# Shaping a minibinder against RraB

The target is the ribonuclease E inhibitor RraB from Gilliamella.

Target sequence: MKDQILLAQQNTLEIIENLLQDGSDPHALYIIEHHISSQHFDKLEKVAVEAYKLGYEATDPDEDIDDAGNAIIGFDIVAECPLDAKLINAQIEQIVTLANQFGVHYDGWGTYFEDGSDEIFDDIFEEETLH

Starting binder: PPPGAQPAMTAAEFPVMLELYHWLRRRYRAALAETGDENNPRVRELREAADYLEARARRFLRWELARAGLLPDIKPYGPPQ

Structure prediction before any mutation:
Amino acid sequence: MKDQILLAQQNTLEIIENLLQDGSDPHALYIIEHHISSQHFDKLEKVAVEAYKLGYEATDPDEDIDDAGNAIIGFDIVAECPLDAKLINAQIEQIVTLANQFGVHYDGWGTYFEDGSDEIFDDIFEEETLH
Amino acid sequence: PPPGAQPAMTAAEFPVMLELYHWLRRRYRAALAETGDENNPRVRELREAADYLEARARRFLRWELARAGLLPDIKPYGPPQ
Repeated sequence: MKDQILLAQQNTLEIIENLLQDGSDPHALYIIEHHISSQHFDKLEKVAVEAYKLGYEATDPDEDIDDAGNAIIGFDIVAECPLDAKLINAQIEQIVTLANQFGVHYDGWGTYFEDGSDEIFDDIFEEETLH
Repeated sequence: PPPGAQPAMTAAEFPVMLELYHWLRRRYRAALAETGDENNPRVRELREAADYLEARARRFLRWELARAGLLPDIKPYGPPQ
């Protein structure tokens, strides 16, 4: 288990460095998506329940094909995190621990670029004129 | 709560917080017009409060998109799925 956690955590500093080099806001909160997968949906569901108790969200499951051509089910366990390796690695440790406990695969984590701009929402935050 | 997370804004809270945000922005503009000074303590306090609510509300909307599967399918940062 500790070796699997360390393996899952090994890329965090590189991912953060790449985000910062690309101009990410170092003070933003990022949506961190931890991907889990299994051929057994009941095991994935148990992980999702335990992650929910810890305060995470879960995406709807998707079906896919693994490298051997077998059907596999997966979804993301999601939370916010600052761009801080200690905090992201603490999330990874929690989710890898749950994945191992219930016998599902931890596929890694990812996030989306955040520069403080979400133009698609700008109309919602436009000021109304009062007279 | 997950390490590094802030308390999530709920769907029930979002419309109330959005109304408060717009009220704070109106107050900010009025205070700025009266003082002419972005560094006035009242102007700064109103700006910072509105900015905080905007950031929280924008995060709520991104979470709604994420749950609905409407964010991009490919994450630009992270290992392959």

The structures and binding effects described here, however plausible, are computed predictions and not measurements.

## The C-terminal loop and the Glu80 region

The first variant is Lys75→Pro/Pro76→Trp, in the binder's C-terminal loop, where Lys75 grazes target Thr111 and Tyr112, and Pro76 rests on Tyr112. It is far superior to the starting design by the score and becomes the parent, the design on which further substitutions are made. Trp76 spreads over target Glu33, Gly110, Thr111 and Tyr112, while Pro75 forms a backbone hydrogen bond with target Phe113. Broader aromatic packing probably helps, though the two substitutions cannot be judged separately.

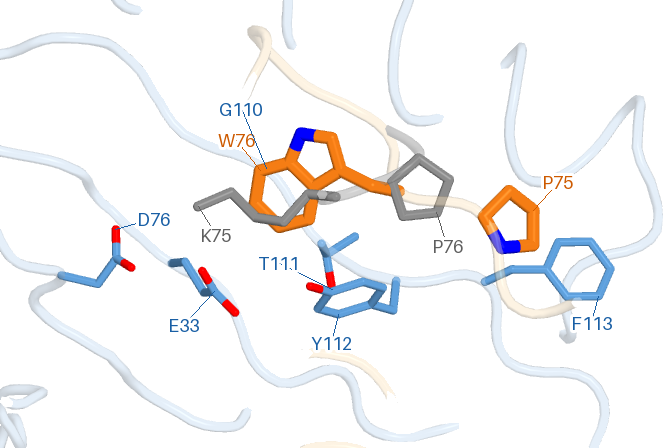
Lys75→Pro/Pro76→Trp, with old side chains gray, new ones orange, and target residues, including Glu33, Tyr112 and Phe113, blue. Throughout, dashed lines are the polar contacts of just the one model drawn; the text goes by what most predictions agree on, which may be fewer bonds.

Arg56→Tyr changes a helix 2 residue that only brushes target Glu80. The variant is expected to be a much weaker binder. Tyr56 finds no lasting contact, and binder Gln6 loses its hydrogen bonds to Glu80. A positive charge near this acid may matter even without close contact.

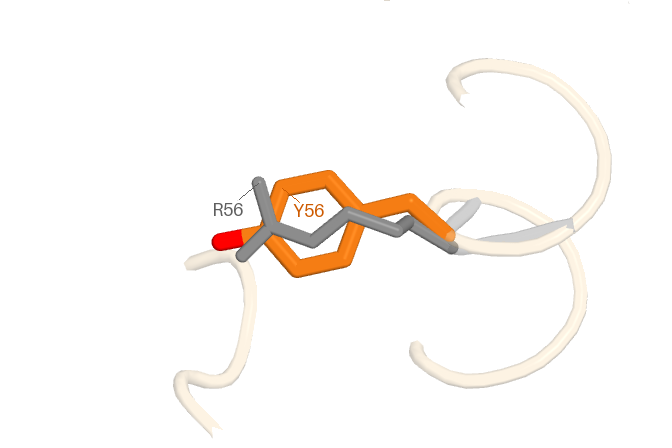
Arg56→Tyr, with the parent overlaid on the new pose and no target residue close enough to draw.

Met9→Lys alters an N-terminal loop residue with no stable target contact. The score is essentially unchanged, and the parent stays. Lys9 finds no partner either, which may explain the indifference.

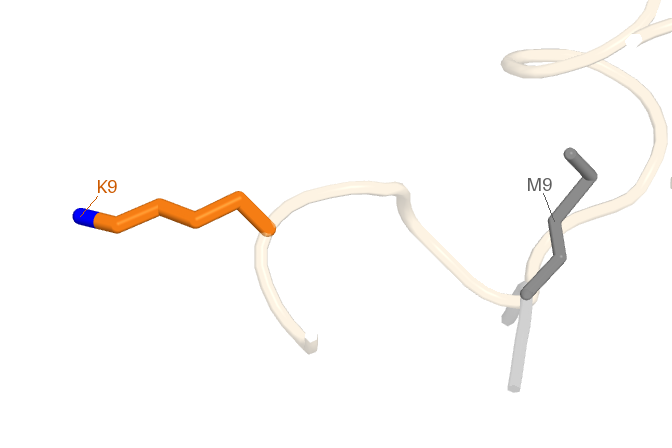
Met9→Lys, with the parent overlaid on the new pose and no target residue in range.

Ile74→Arg/Trp76→Tyr replaces two residues that lie against target Tyr112, with Trp76 also reaching target Glu33. By the score, the pair is far inferior. Arg74 gains a salt bridge to target Glu114, and Tyr76 hydrogen-bonds to target His35 and Gly110 but leaves Glu33. The new polar bonds may not repay the loss of the larger ring.

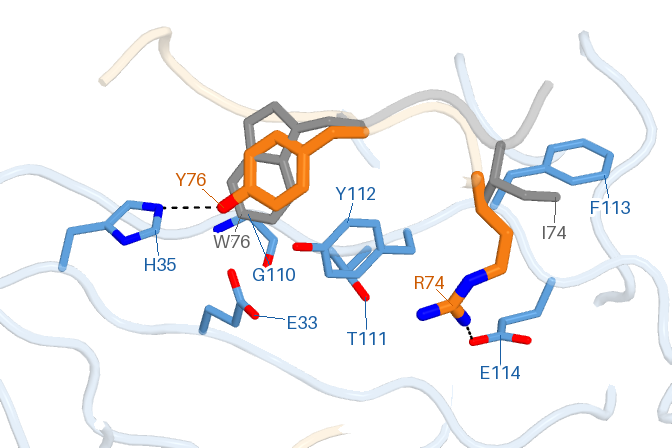
Ile74→Arg/Trp76→Tyr beside target Glu33, His35, Gly110, Tyr112 and Glu114.

## The terminal loops and the helical face

Pro2→Gln/Leu65→Phe/Arg67→Lys/Tyr77→Arg spans the interface. Pro2 sits on target Gly55, Tyr56 and Ala79, Leu65 meets target Phe121, and Arg67 pairs with target Glu33 and Asp76. Tyr77 nestles among target Asn18, Leu19 and Phe113 and hydrogen-bonds to Asp22. A much weaker binder is expected, and the model cannot place it reliably. Losing the well-embedded tyrosine is one possible cause among several.

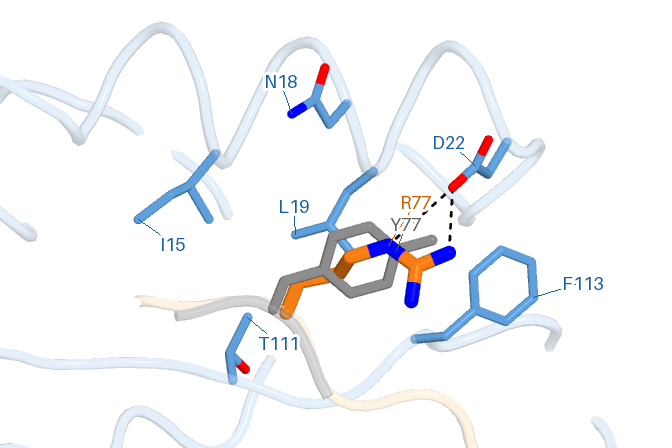
Tyr77→Arg with target Asn18, Leu19, Asp22 and Phe113.

Pro1→Ile changes the binder's first residue, which skims target Leu54 and Gly55. This variant is far inferior by the score and has no dependable binding pose. Such light contacts do not explain so large an effect.

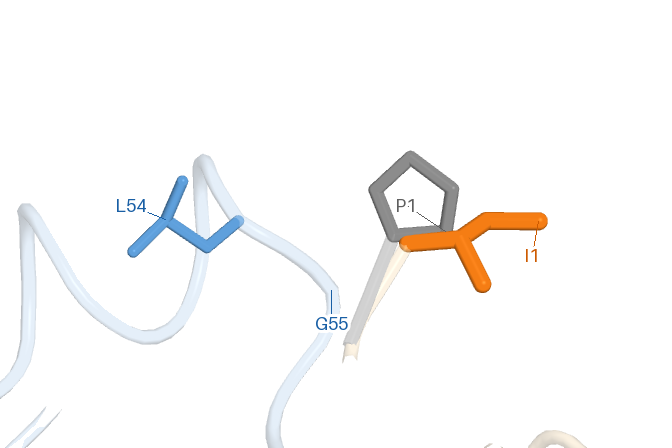
Pro1→Ile near target Leu54 and Gly55.

Next comes Thr10→Tyr/Arg56→Asn/Arg62→Ile/Pro75→Val. Thr10 touches target Glu57, Arg56 lies near target Glu80, Arg62 forms salt bridges with target Glu114 and Asp115, and Pro75 holds target Phe113. The result is expected to bind much more weakly. The pose shifts, Tyr10 and Asn56 lack steady partners, and Val75 bonds to the backbone of target Thr111. Ile62 lies against target Tyr112, Glu114 and Phe121, but removing two arginines beside an acidic surface is probably costly.

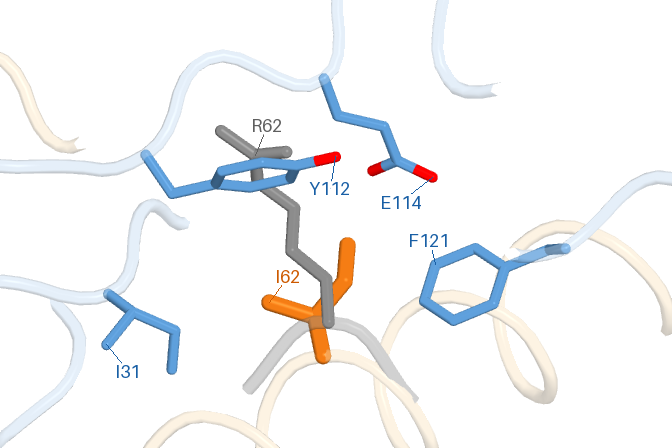
Arg62→Ile near target Tyr112, Glu114 and Phe121, with the parent overlaid on the new pose.

Gly4→Ala adds a methyl group where the binder passes lightly over target Glu80, Cys81, Pro82 and Leu87. It proves far inferior by the score. Ala4 meets target Tyr56, while binder Pro2 loses its hold on that patch. The loop may need glycine's small size or backbone freedom.

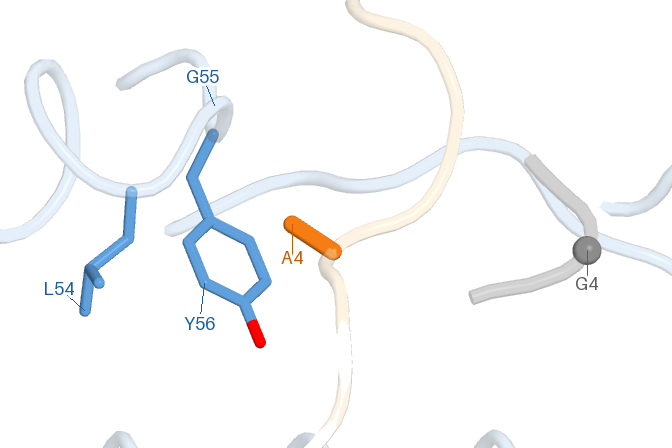
Gly4→Ala near target Leu54, Gly55 and Tyr56, with the parent overlaid on the new pose.

Ile74→Gly/Pro75→Lys/Trp76→Pro/Pro79→Ala rewrites the loop that covers target Gly108 and Gly110 through Phe113, restoring the starting residues at 75 and 76. The variant is expected to be a much weaker binder. No reliable pose emerges, plausibly because so much of the loop's packing surface disappears at once.

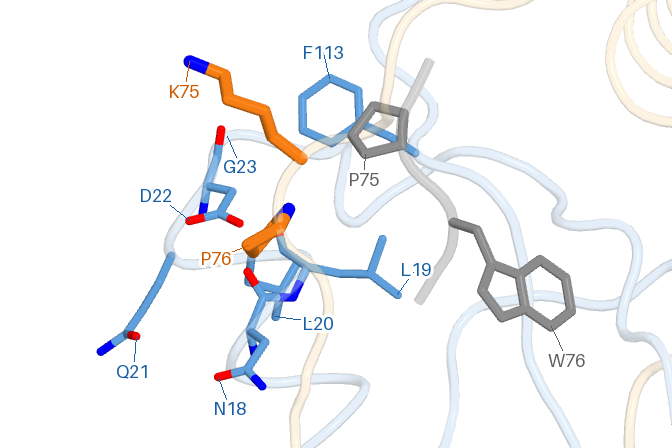
Pro75→Lys/Trp76→Pro overlaid on the parent's pose, near target Asn18, Leu19, Asp22 and Phe113.

In His22→Tyr/Leu65→Glu, the helix 1 histidine touches target Phe125 and bonds to the backbone of Ile124, while the helix 2 leucine leans on target Phe121. The score rates this variant far inferior. Tyr22 keeps the hydrogen bond but loses Phe125, and Glu65 puts a charge against Phe121. Either could be a poor match for this hydrophobic stretch.

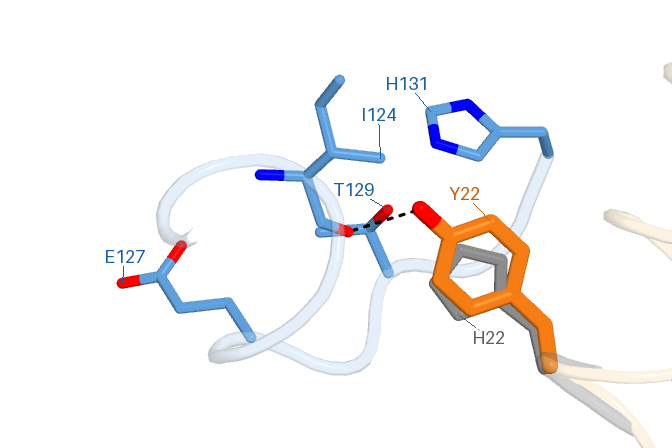
His22→Tyr near target Ile124 and Glu127, with the parent overlaid on the new pose.

## The target's strands and acidic tail

Pro7→Arg replaces an N-terminal loop residue in faint contact with target Glu80. The variant is expected to be a stronger binder and becomes the parent. Arg7 lies along target Gly55 and Glu57, forming a salt bridge with the latter, and binder Pro1 takes over the patch held by Pro2. Charge pairing is a likely contributor, perhaps helped by the resettled loop.

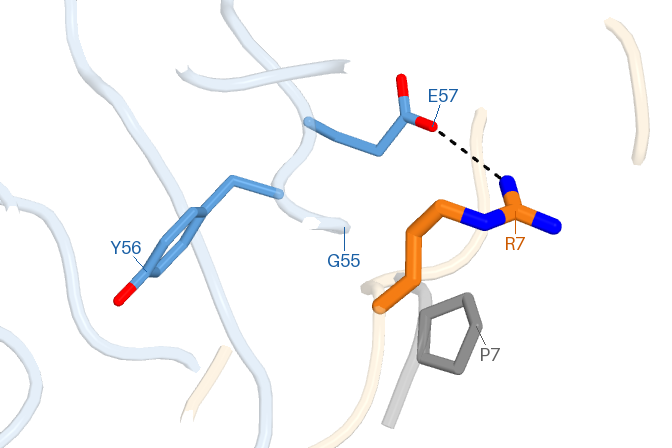
Pro7→Arg with target Gly55, Tyr56 and Glu57.

Arg26→Lys/Glu54→Pro/Arg62→Ser/Gln81→Asn involves both helices and the C-terminus. Arg26 pairs with target Glu128, Glu54 touches target Phe125, Arg62 bridges target Glu114 and Asp115, and Gln81 bonds to target Tyr112. The combination is far inferior by the score. Pro54 still meets Phe125, but the other three lose their polar bonds. Those losses, or a proline straining helix 2, could be responsible.

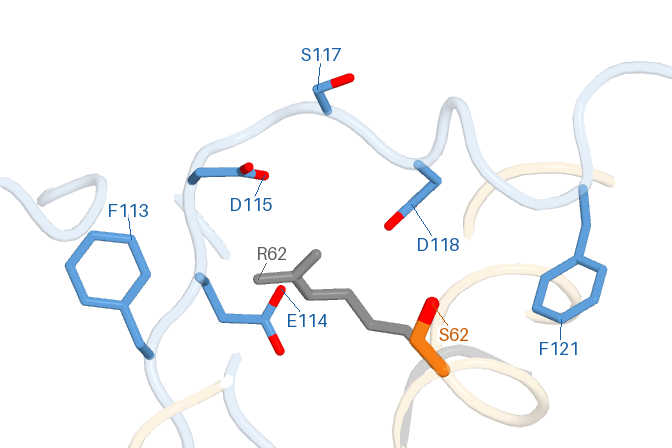
Arg62→Ser among target Phe113, Glu114, Asp115, Ser117 and Asp118.

In Ala8→Pro/Glu34→Ala/Arg67→Tyr/Ile74→Val, Ala8 just reaches target Glu57 and Val78, and Glu34 has no steady partner. Arg67 forms salt bridges with target Glu33 and Asp76, and Ile74 rests on target Tyr112. This variant is superior by the score, so all four substitutions pass into the new parent. Pro8 fits against target Ile31, Glu57, Val78 and Ala79, while Tyr67 lies on target Glu33 and hydrogen-bonds to Thr59 and Asp76. Ala34 remains free and Val74 keeps Tyr112. Pro8 and Tyr67 seem the likeliest contributors, though neither is introduced alone.

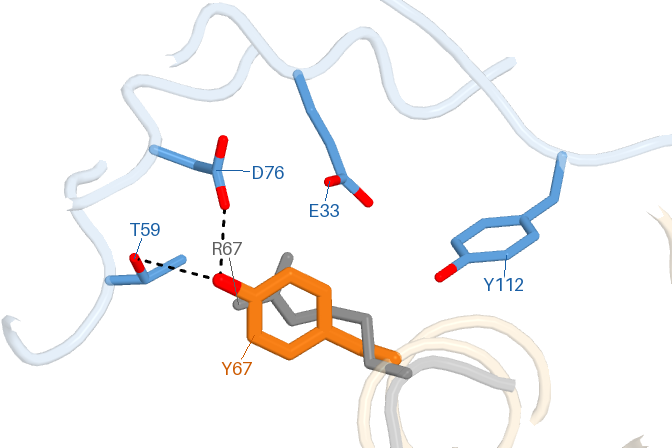
Arg67→Tyr with target Glu33, Thr59, Asp76 and Tyr112.

## The N-terminal loop and its neighbors

Ala5→Leu/Arg59→Phe changes an alanine that skims target Ala79 through Cys81 and Gln91, and an arginine that contacts target Leu29 and Ile31 and pairs with Glu80. The expectation is a much weaker binder. Phe59 adds target Tyr30 but cannot make the salt bridge, and Leu5 takes target Gly55 and Tyr56 from binder Pro1. Extra hydrophobic contact apparently fails to offset a lost charge pair and a displaced N-terminus.

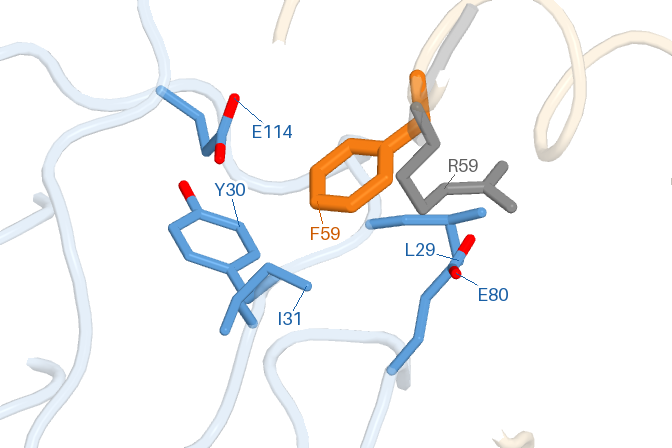
Arg59→Phe beside target Leu29, Tyr30, Ile31 and Glu80.

With Arg7→Met/Pro75→Lys, the outgoing arginine now hydrogen-bonds to the backbone of target Tyr52 and Tyr56, and the proline sits on target Phe113. The variant is inferior by the score. Met7 touches target Gly55 and Glu57 without those bonds. Lys75 keeps the backbone bond to Phe113 and pairs with target Asp22, but gives up the packing. Either loss could account for the decline.

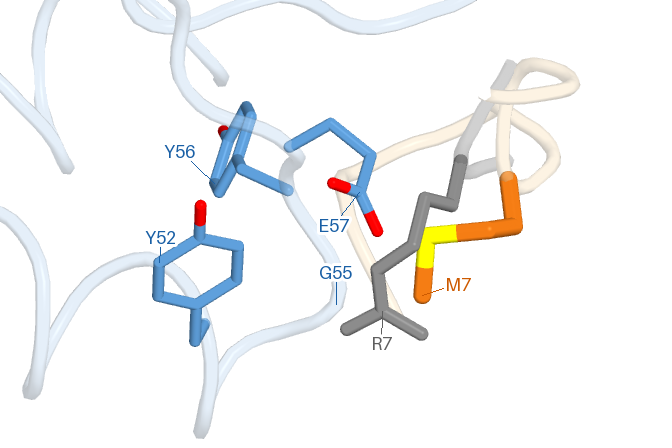
Arg7→Met with target Tyr52, Gly55, Tyr56 and Glu57.

Gln6→Met/Arg7→Val/Arg62→Leu/Leu65→His replaces the respective partners of target Glu80, of Tyr52 and Tyr56, of Glu114 and Asp115, and of Phe121. It is expected to bind much more weakly than the parent. Met6 retains only the backbone bond to Glu80 while reaching target Leu29, Val7 hardly meets the target, and Leu62 and His65 both touch Phe121. The loss of several hydrogen bonds and salt bridges is a likely cause.

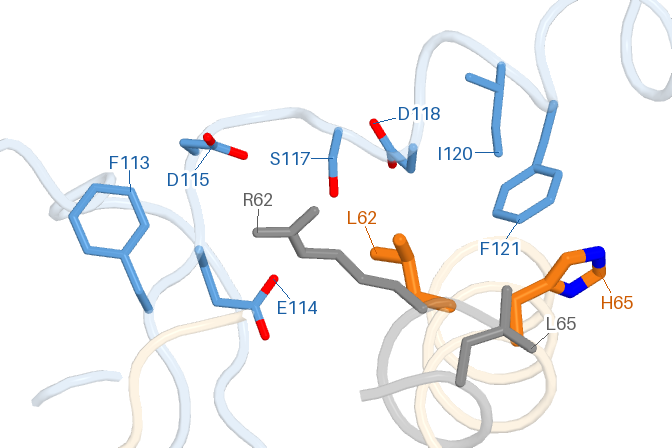
Arg62→Leu/Leu65→His near target Glu114, Asp115, Asp118 and Phe121.

Pro8→Met exchanges the ring seated on target Ile31, Glu57, Val78 and Ala79 for a flexible chain. By the score, it is far inferior. Met8 keeps Ile31 and Val78 and reaches target Glu80, but loses Glu57 and Ala79, and the binder's first residues shift. Proline's compact, rigid shape probably helps position this loop.

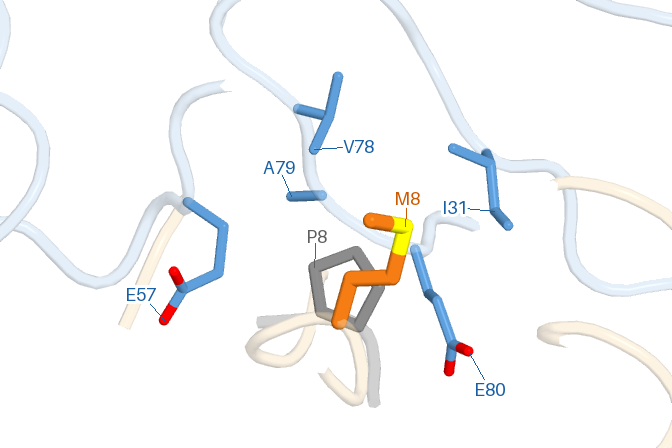
Pro8→Met with target Ile31, Glu57, Val78, Ala79 and Glu80.

## The interface as a whole

The best design carries Pro7→Arg/Ala8→Pro/Glu34→Ala/Arg67→Tyr/Ile74→Val/Lys75→Pro/Pro76→Trp. It is expected to be a much stronger binder than the starting design, and its interface is predicted with confidence.

Final binder: PPPGAQRPMTAAEFPVMLELYHWLRRRYRAALAATGDENNPRVRELREAADYLEARARRFLRWELAYAGLLPDVPWYGPPQ

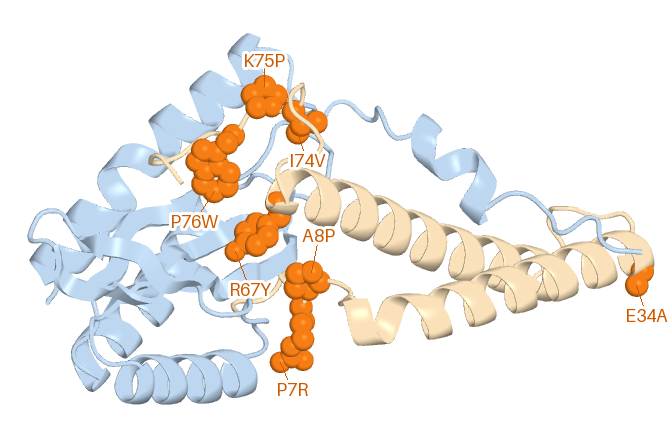
The final complex, with the target pale blue, the binder pale orange, and side chains that differ from the start as orange spheres.

The predictions favor a binder whose two terminal loops fit the target closely. In the N-terminal loop, that means Pro1, a glycine at 4, a hydrogen-bonding arginine at 7 and a proline at 8 against the target's strands. In the C-terminal loop, they favor Pro75 followed by the large aromatics Trp76 and Tyr77 along target Gly110 through Phe113.

On the helices, the favored design places arginines at 56, 59 and 62 opposite target Glu80, Glu114 and Asp115, and a tyrosine at 67 by target Thr59 and Asp76. Binder Leu18, Tyr21, His22, Leu61 and Leu65 cover the hydrophobic patch of target Phe121, Ile124 and Phe125. Single substitutions support the preferences at 1, 4, 7, 8 and 56, while the rest are inferred from combined changes or contacts alone.

The predictions argue against trading acid-facing arginines for neutral residues, shrinking the C-terminal loop's aromatics, putting an acid against target Phe121, or adding hydrophobic bulk that unseats the N-terminal loop.